# Side-chain swaps in a minibinder against enoyl-CoA hydratase

The target was enoyl-CoA hydratase from Hoyosella subflava.

Target sequence: MLCNQITVAAENAQFIQYEVSRGLFPFGGGTVRWPLAAGTHNAYRYMLTGEPFDAAEAHRIGIVQQVVLATECLPAAIEMAQKIAMQAPLGVQAVLRNTRLAEARGSDAALGRLRREIVKIFLSKDIRRGLKAFQERRPARFEGN

Starting binder sequence: SLVEELERVLENYRRRYGGLRDPVRIFVVFPEEELNSEERAVKEYIRENPDVSAIIVVIVRMP

Predicted structure:
């Protein structure tokens, strides 16, 4: 399963990959997802020690993308979701598909598919809606086709 | 309210994406014991509407 995720954390959130301290390993996908997000060496520091860490450290190493006050977490996540929902759907879907391909099959496979992805977008009605909105100095309204 | 805002986001997403294919998940990590009434309403809304998790997933960690 590929990861299409963004993480917003409260300033007082705590993180731990405790499995090795229980004779296990992070078998829910952490050994794959951590190195992709934080780099292998940061992943080792926390997965091999079981050491807890806070939201500031999680942000520093790249597994959390935004840190806010606890009361601001849900508003921030909803605002981010709204921003994504307003973008051109074909573009968003191409980003997700191509990054997922790179994670699953490596960068050469993903680079090999870029031309196919961009041709679909150039043939779309949304590319014209975007150009027209730019020329008219207004926000674009995309329809996903 | 936060629930009303989330509902509007979902409606825009469904209309523009033709459904929830290839979802983006936005994980939210905060202590559950600190939830206010709007946060509890959002959590309950997500529990009752599982297709919302294709956009926002709430993760609460207890220290």
């Amino acid at each position: 399963m590929l990861c299409n995720q963004i993480t917003v954390a409260a300033e007082n959130a705590q993180f731990i990959q405790y499995e090795v301290s229980r004779g296990l390993f992070p078998f829910g996908g952490g050994t794959v997802r951590w190195p992709l997000a934080a780099g292998t060496h940061n992943a080792y520091r926390y997965m091999l020690t079981g050491e807890p860490f806070d939201a500031a450290e999680a942000h520093r190493i790249g597994i959390v993308q935004q840190v806010v006050l606890a009361t601001e977490c849900l508003p921030a996540a909803i605002e981010m979701a709204q921003k994504i929902a307003m973008q051109a759907p074909l573009g968003v879907q191409a980003v997700l598909r191509n990054t997922r391909l790179a994670e699953a099959r490596g960068s050469d496979a993903a680079l090999g598919r870029l031309r196919r992805e961009i041709v679909k977008i150039f043939l779309s009605k949304d590319i014209r809606r975007g150009l027209k909105a730019f020329q008219e100095r207004r926000p674009a309204r995309f329809e996903g086709n | 309210s936060l629930v009303e805002e989330l509902e509007r986001v979902l409606e825009n997403y469904r209309r523009r994406y033709g459904g929830l294919r290839d979802p983006v998940r936005i994980f939210v990590v905060f202590p559950e014991e600190e939830l206010n009434s709007e946060e509890r309403a959002v959590k309950e809304y997500i529990r009752e509407n599982p297709d919302v998790s294709a956009i926002i997933v709430v993760i609460v960690r207890m220290p």

All structures and binding outcomes here are computed predictions, and none was tested experimentally.

## Variant 1: p.Leu6His, p.Tyr17Arg, p.Val58Ile

Together, p.Leu6His, p.Tyr17Arg and p.Val58Ile were predicted to weaken binding greatly, so the starting design remained the parent. In its first helix, Leu6 rested on target Ile78, while Tyr17 hydrogen-bonded to the backbone of target Ile84 and lay against Pro89, Val92 and Gln93. Binder Val58 only grazed target Leu74. The variant could not be placed reliably, but polar side chains plausibly suited those largely hydrophobic helix sites poorly.

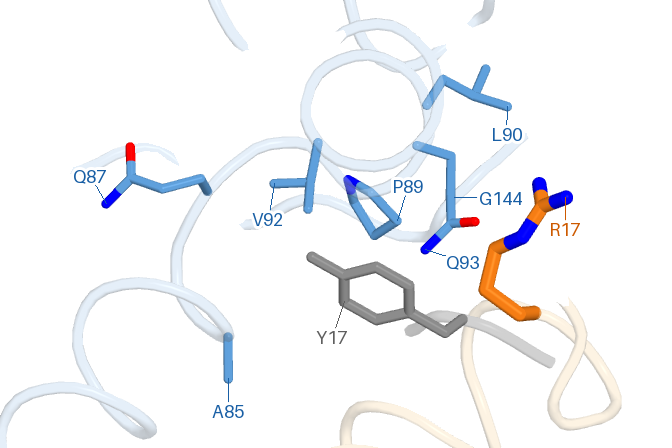
The p.Tyr17Arg swap near target Pro89, Val92 and Gln93, with the old side chain gray, the new one orange and target residues blue. Dashes in these pictures mark polar contacts in a single prediction; the text goes by what most predictions agree on, which may be fewer bonds.

## Variant 2: p.Glu5Gln, p.Arg16Ile, p.Glu39Arg

With p.Glu5Gln, p.Arg16Ile and p.Glu39Arg, predicted binding was essentially unchanged, and the parent stayed. Binder Ile16 reached target Pro89 and removed a positive charge near target Arg141, but gave up the arginine's contact with Met86 and its hydrogen bond to the Ala85 backbone. Binder Gln5 settled against target Ile78, and binder Arg39 added target Thr71 to its Leu74 contact. Gains and losses may have cancelled.

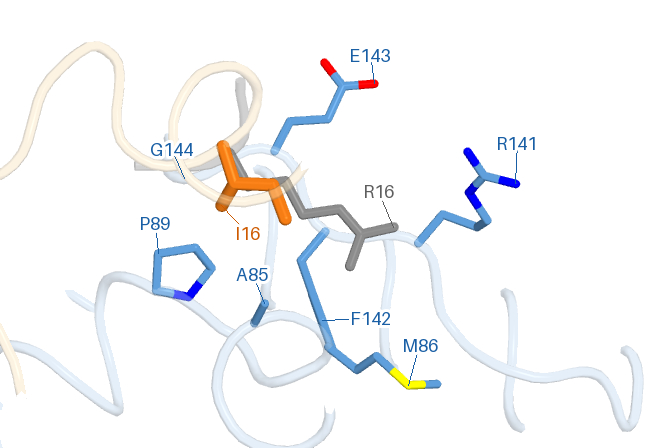
The p.Arg16Ile swap with target Ala85, Met86, Pro89 and Arg141.

## Variant 3: p.Arg25Leu, p.Phe27Leu

The pair p.Arg25Leu and p.Phe27Leu ranked far lower than the parent. Both positions lay in the binder's first strand, whose backbone paired here with target Asn4, Ile6 and Val8; Phe27 also covered target Gln5 and Thr7. No dependable complex emerged. Leucine can make the same backbone bonds, so the old contacts did not fully explain the loss.

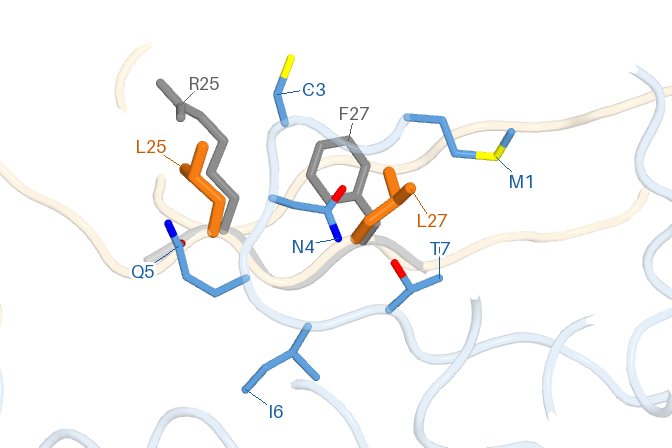
The p.Phe27Leu and p.Arg25Leu swaps beside target Asn4, Gln5, Ile6 and Thr7.

## Variant 4: p.Glu5Leu, p.Tyr17Leu, p.Ile56Trp

Combining p.Glu5Leu, p.Tyr17Leu and p.Ile56Trp gave what was expected to be a weaker binder. Of the tyrosine's target partners, binder Leu17 kept only Pro89, suggesting that it was too short to span the patch. In the binder's second strand, Trp56 lost the isoleucine's contact with target Ile78. Binder Leu5 picked up that same residue, apparently without compensating.

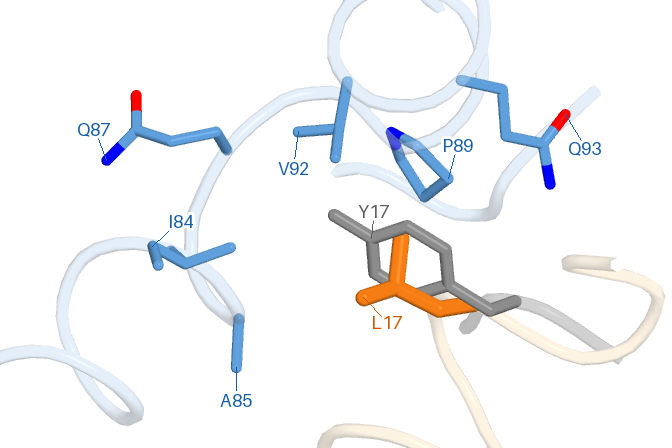
The p.Tyr17Leu swap with target Ile84, Pro89, Val92 and Gln93.

## Variant 5: p.Asp22Glu, p.Asn36Asp

The loop swaps p.Asp22Glu and p.Asn36Asp were predicted to weaken binding. Binder Glu22 preserved the salt bridge to target Arg100 and added contacts with Gln93, Leu96 and Arg97, while binder Asp36 lost only a glancing touch on target Thr71. The contacts did not account for the decline: touching more of the target was no guarantee of improvement.

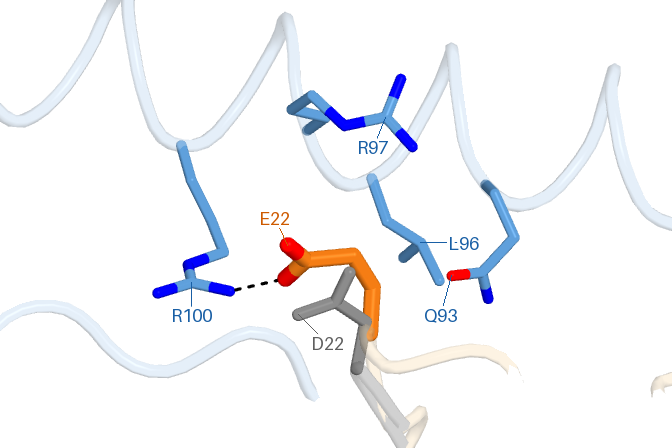
The p.Asp22Glu swap with target Gln93, Leu96, Arg97 and Arg100.

## Variant 6: p.Asp22Thr, p.Val42Trp

The variant carrying p.Asp22Thr and p.Val42Trp was predicted to bind much more weakly. Its placement on the target was uncertain. Threonine lacked the charge for Asp22's salt bridge to target Arg100, and tryptophan may have crowded the spot where Val42, in the binder's second helix, met target Leu74. Either swap could have been responsible.

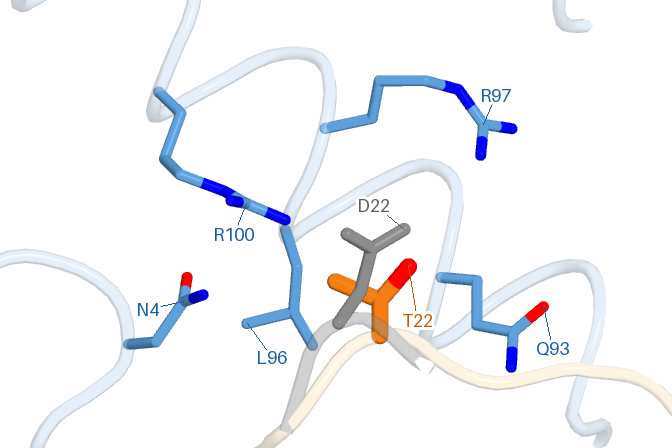
The p.Asp22Thr swap near target Leu96, Arg97 and Arg100.

## Variant 7: p.Tyr17Phe, p.Arg25Gln

Introducing p.Tyr17Phe and p.Arg25Gln was predicted to strengthen binding, and this variant became the parent. Binder Phe17 lost the hydrogen bond to target Ile84 but kept Pro89, Val92 and Gln93 and added Ala85, while binder Tyr13 gained packing against Ile84. Binder Gln25 kept the backbone pairing with target Ile6, though not with Asn4. Given the leucine and arginine variants, the ring at position 17 seemed to matter more than its hydroxyl, although Gln25 may also have contributed.

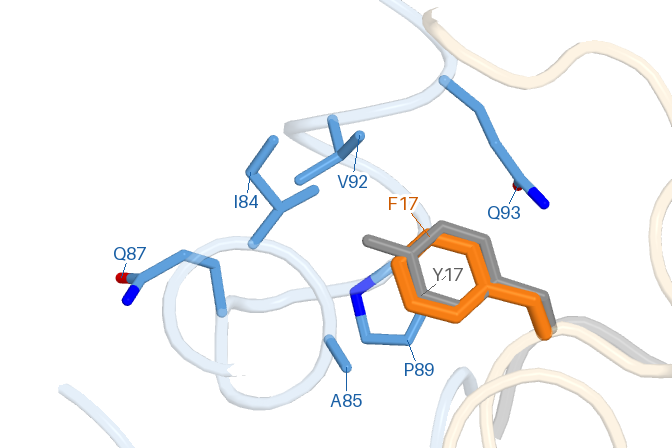
The p.Tyr17Phe swap with target Ile84, Ala85, Pro89, Val92 and Gln93.

## Variant 8: p.Val29Ile, p.Ser37Ala

Adding p.Val29Ile and p.Ser37Ala left the ranking about level, and neither was kept. Binder Ile29 preserved the backbone bonds to target Val8 and Ala10 and the packing on Ala9 and Phe15, and its extra carbon reached Thr7. Binder position 37 had no lasting target contact either way. The strand evidently tolerated the larger branched residue without clear benefit.

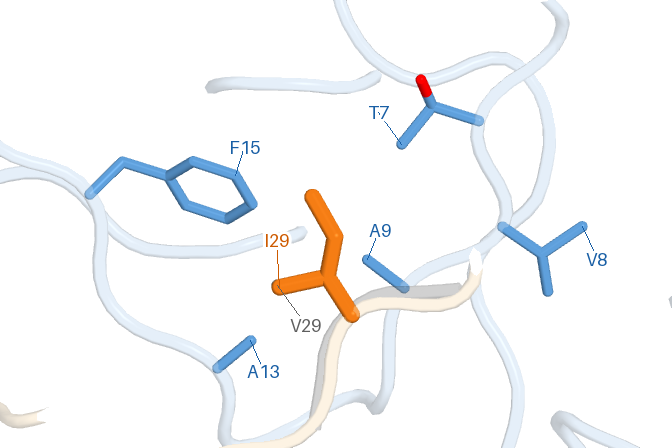
The p.Val29Ile swap with target Thr7, Val8, Ala9 and Phe15.

## Variant 9: p.Phe27Tyr, p.Pro31Leu, p.Glu34Met

A far weaker binder was expected from p.Phe27Tyr, p.Pro31Leu and p.Glu34Met, and no trustworthy arrangement was found. In the parent, binder Pro31 leaned on target Asn12 and binder Glu34 hydrogen-bonded to it. Methionine could not replace that bond, and removing proline may have loosened the strand's end. The effect of the added hydroxyl at binder position 27, over target Gln5 and Thr7, could not be separated out.

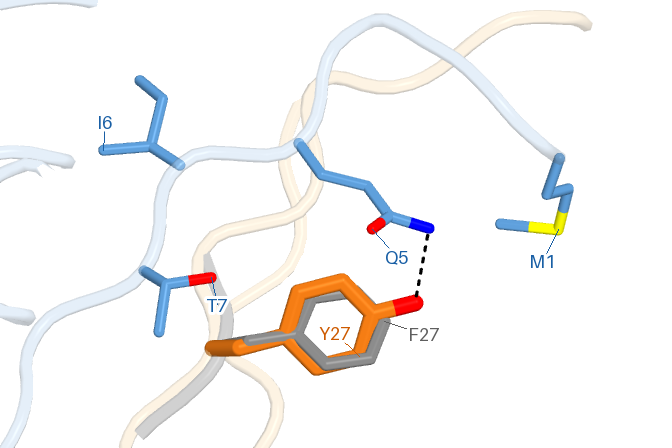
The p.Phe27Tyr swap beside target Gln5, Ile6 and Thr7.

## Variant 10: p.Val9Ile, p.Pro31Gln, p.Met62Tyr

With p.Val9Ile, p.Pro31Gln and p.Met62Tyr, the design ranked much lower. Binder Ile9 added target Ile78 to its Ala81 and Gln82 contacts. Further along the helix, however, binder Asn12 lost its hydrogen bond to target Gln82, and binder Tyr13 lost packing on target Ala81 and Ile84. The extra bulk may have shifted the helix. Binder Gln31 still met target Asn12, and binder Tyr62 made no persistent contact.

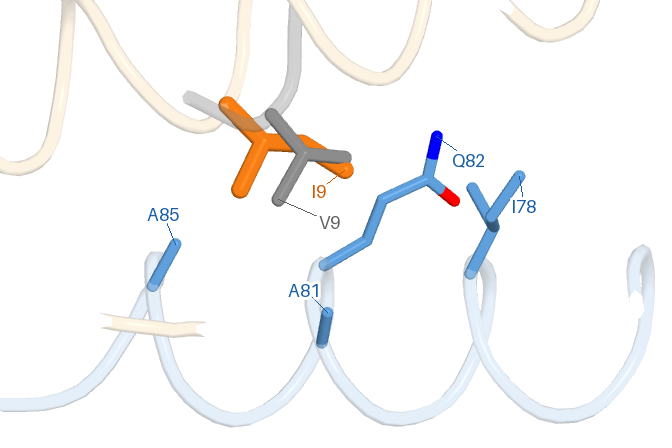
The p.Val9Ile swap with target Ile78, Ala81, Gln82 and Ala85.

## Variant 11: p.Tyr13Trp, p.Gln25Ala

The design with p.Tyr13Trp and p.Gln25Ala was predicted to bind more weakly. Binder Tyr13 had both packed against target Ala81 and hydrogen-bonded to its backbone; tryptophan did neither, keeping only Ile84 and Ala85. Binder Ala25 still paired with target Ile6, while binder Phe30 slipped off target Leu74. Tyrosine's shape and hydroxyl probably fitted this stretch of target helix better.

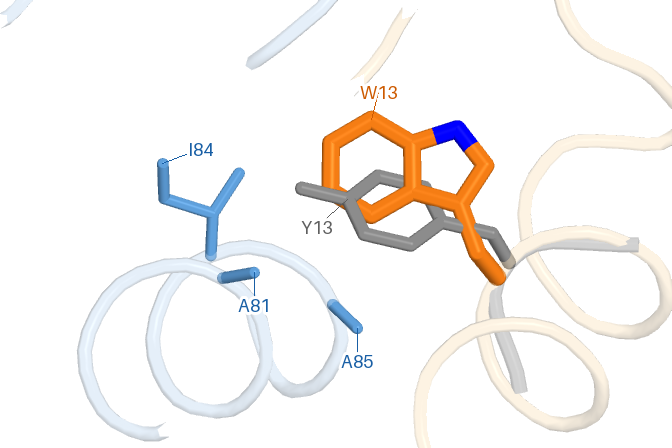
The p.Tyr13Trp swap with target Ala81, Ile84 and Ala85.

## Variant 12: p.Ile26Arg, p.Val29Ala, p.Pro63Glu

The swaps p.Ile26Arg, p.Val29Ala and p.Pro63Glu were predicted to weaken binding sharply, leaving no convincing docked structure. Binder Ile26 had sat against target Ala77, Met80 and Ala81, a hydrophobic site where a charge would probably be costly. Alanine at binder position 29 offered less surface to target Ala9 and Phe15. The binder's terminal Pro63 had merely brushed target Gln14.

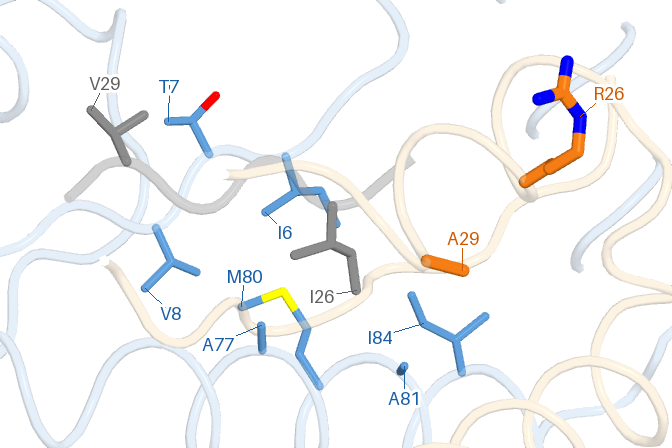
The p.Val29Ala and p.Ile26Arg swaps, laid onto the parent's pose, with target Val8, Ala77, Met80 and Ala81.

## Variant 13: p.Leu2Phe, p.Asp22Asn, p.Ile56Gln

Together, p.Leu2Phe, p.Asp22Asn and p.Ile56Gln ranked far below the parent. Binder Phe2 added target Leu74 to its Pro75 and Ile78 contacts, but binder Asn22 reduced the salt bridge with target Arg100 to a hydrogen bond, and binder Gln56 left target Ile78. The binder's Asn12 and Tyr13 also lost their hydrogen bonds to target Gln82 and Ala81. Scattered new contacts apparently could not offset a less well seated helix.

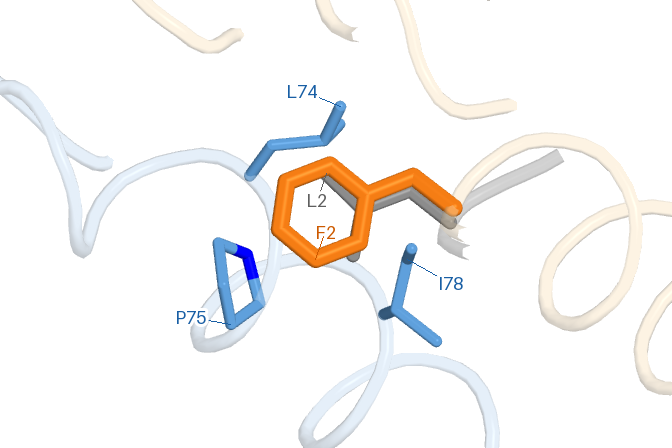
The p.Leu2Phe swap with target Leu74, Pro75 and Ile78.

## Variant 14: p.Phe27Arg, p.Val29Ile, p.Phe30Met

The strand swaps p.Phe27Arg, p.Val29Ile and p.Phe30Met were predicted to make the design bind more tightly, and all three passed into the new parent. Binder Arg27 kept the backbone pairing and the packing on target Gln5 and Thr7, and added a hydrogen bond to Gln5, despite lying near target Arg33. Binder Ile29 again reached target Thr7, Met30 retained target Cys73 and Leu74, and Ile56 shifted from target Ile78 to Ala77. Because p.Val29Ile had earlier appeared neutral, the gain probably involved position 27 or 30.

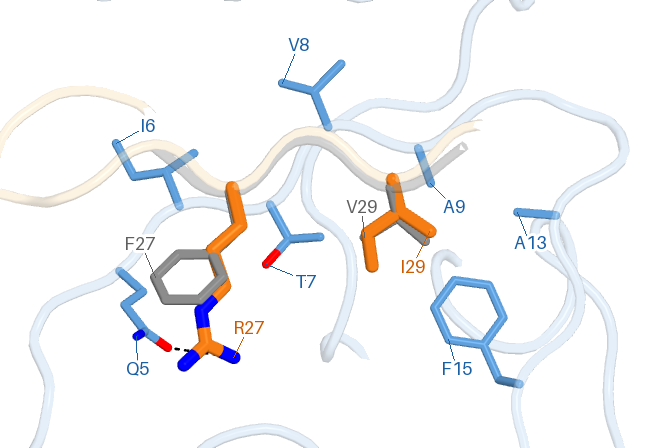
The p.Val29Ile and p.Phe27Arg swaps with target Gln5, Thr7, Ala9 and Phe15.

## Variant 15: p.Val24Pro, p.Ile56Met

The variant with p.Val24Pro and p.Ile56Met was expected to be a weaker binder. Binder Val24 had lain along target Asn4, Gln5 and Ile6, whereas proline faced Ile84 and Leu96. Binder Met56 touched both target Ala77 and Ile78, but binder Tyr13 lost its hold on target Ala81 and Ile84. The rigid proline may have redirected the loop and disturbed the neighboring helix.

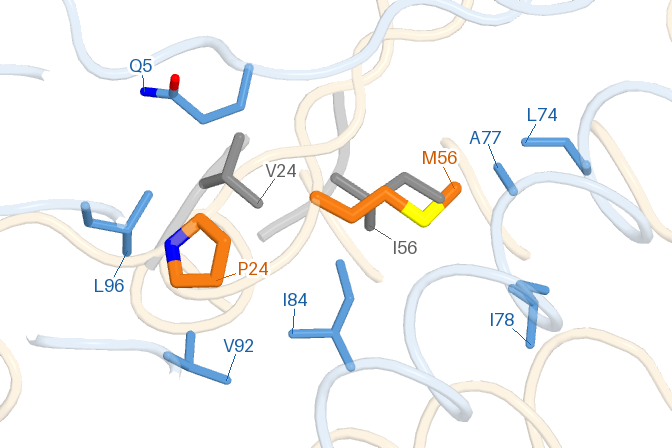
The p.Val24Pro and p.Ile56Met swaps with target Gln5, Ala77, Ile78, Ile84 and Leu96.

## Variant 16: p.Leu2Asn, p.Arg27Glu, p.Glu34Arg

Predicted binding weakened greatly with p.Leu2Asn, p.Arg27Glu and p.Glu34Arg. Binder Glu27 hydrogen-bonded to target Thr7 instead of Gln5, and removing the like charge near target Arg33 did not rescue the variant. Binder Arg34 lost the glutamate's contacts with target Asn12 and Ala70, while binder Asn2 put a polar group against hydrophobic target Pro75 and Ile78. The helix's hydrogen bond to target Gln82 also disappeared, so several causes were plausible.

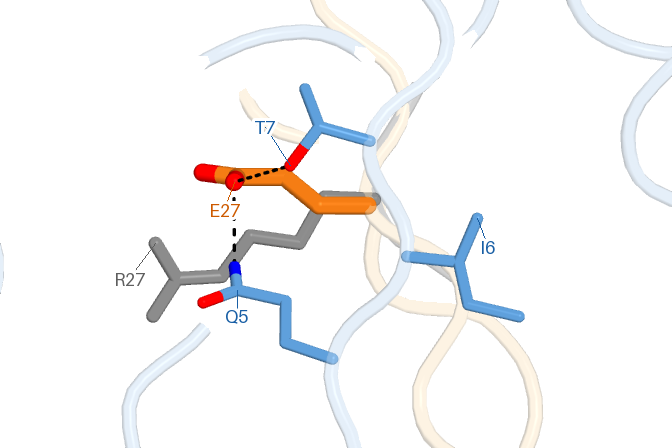
The p.Arg27Glu swap with target Gln5, Ile6 and Thr7.

## Variant 17: p.Gln25Leu, p.Glu39Trp, p.Arg61His

The set p.Gln25Leu, p.Glu39Trp and p.Arg61His was predicted to bind far more weakly. In this parent, binder Gln25 hydrogen-bonded to target Gln5 and paired with the Asn4 and Ile6 backbones; leucine kept only the Ile6 bond while resting on Gln5. Binder Trp39 stayed on target Leu74, and binder His61 gained a bond to the target Gln14 backbone. Losses at the strand's start, and in helix contacts with target Ala81, Gln82 and Ile84, probably outweighed the gains.

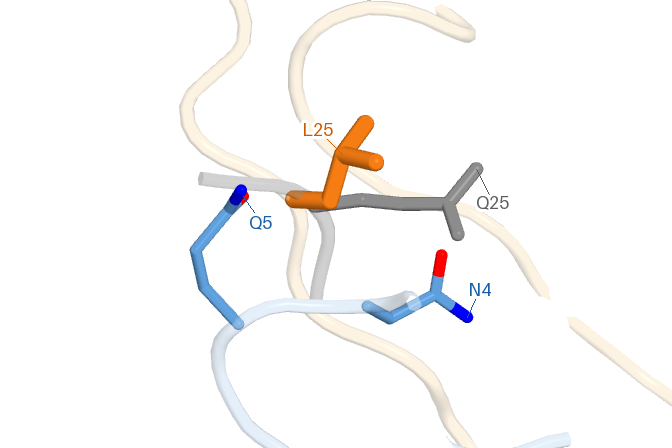
The p.Gln25Leu swap with target Asn4 and Gln5.

## Variant 18: p.Arg27Ser, p.Ile29Leu, p.Met30Leu

Making p.Arg27Ser, p.Ile29Leu and p.Met30Leu lowered the ranking. Binder Ser27 kept its backbone bonds but no longer reached the side chains of target Gln5 and Thr7, and the hydrogen bonds from binder Gln25 to target Gln5 and binder Asn12 to target Gln82 vanished. Both leucines preserved their predecessors' contacts, with binder Leu30 adding target Ala70. The shortened side chain at position 27 was therefore the likeliest cause.

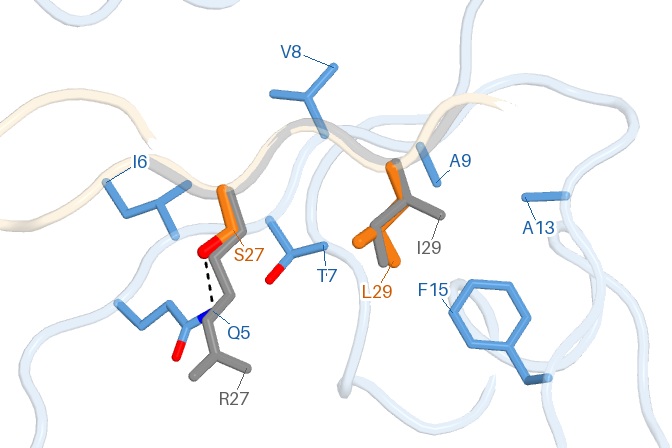
The p.Ile29Leu and p.Arg27Ser swaps with target Gln5, Thr7, Ala9 and Phe15.

## Variant 19: p.Arg21Gly, p.Pro23Ile, p.Arg61Gln

The variant bearing p.Arg21Gly, p.Pro23Ile and p.Arg61Gln was expected to be a stronger binder and replaced the parent. Binder Pro23 had only skimmed target Leu96 and Arg100, whereas Ile23 made a backbone hydrogen bond to target Asn4. Binder Gly21 made no steady contact but may have eased the loop's turn. Binder Gln61, replacing a barely engaged arginine, packed against target Ala13 and bonded to the Gln14 backbone. Nearby, binder Met30, Pro31 and Glu34 gained packing on target Ala70, Ala13 and Asn12, respectively. Either end of the interface could have supplied the gain.

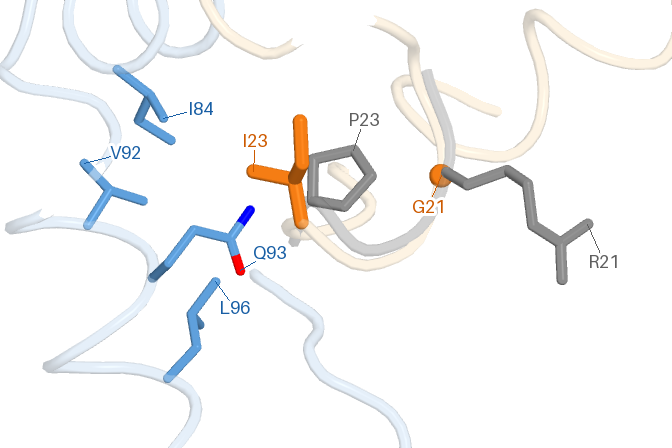
The p.Pro23Ile and p.Arg21Gly swaps near target Ile84, Val92, Gln93 and Leu96.

## The final design

Variant 19 was the best overall, ranking far higher than the start with a confidently modelled interface. It carried p.Tyr17Phe, p.Arg21Gly, p.Pro23Ile, p.Arg25Gln, p.Phe27Arg, p.Val29Ile, p.Phe30Met and p.Arg61Gln.

Final binder sequence: SLVEELERVLENYRRRFGGLGDIVQIRVIMPEEELNSEERAVKEYIRENPDVSAIIVVIVQMP

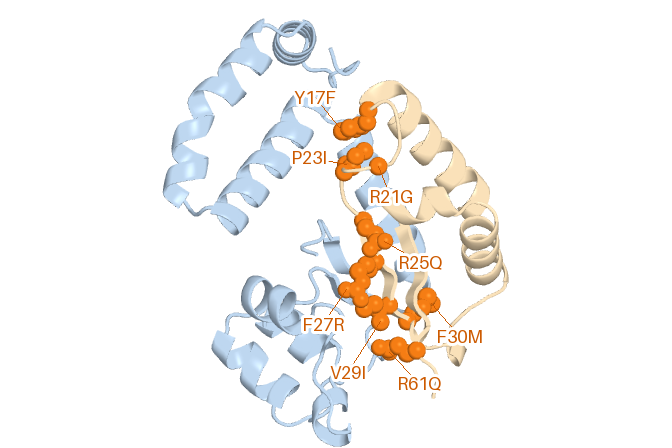
The final complex, with the target pale blue, the binder pale orange and side chains that differ from the start as orange spheres.

## What this target wanted from a binder

The predictions favored a binder strand paired with the target backbone from Asn4 to Ala10. Along it, they preferred glutamine at binder position 25 and arginine at 27 over polar target Gln5 and Thr7, with hydrophobic residues at 26, 28, 29 and 30. At its ends, they favored Ile23 and Val24 beside target Asn4, and Pro31, Glu34 and Gln61 around target residues 12 to 14.

Against the target's helical surface from Leu74 to Val92, they favored compact hydrophobic side chains at binder positions 2, 6, 9, 42 and 56, and phenylalanine at 17. Hydrogen bonds from binder Asn12 to target Gln82 and binder Tyr13 to target Ala81 were often lost in lower-ranking variants.

The predictions argued against charges at hydrophobic sites, extra bulk at binder positions 9, 13, 42 and 56, proline at 24, and replacing Asp22, although its salt bridge was absent from the final model. Because swaps always came in groups, these preferences for individual positions remained inferences.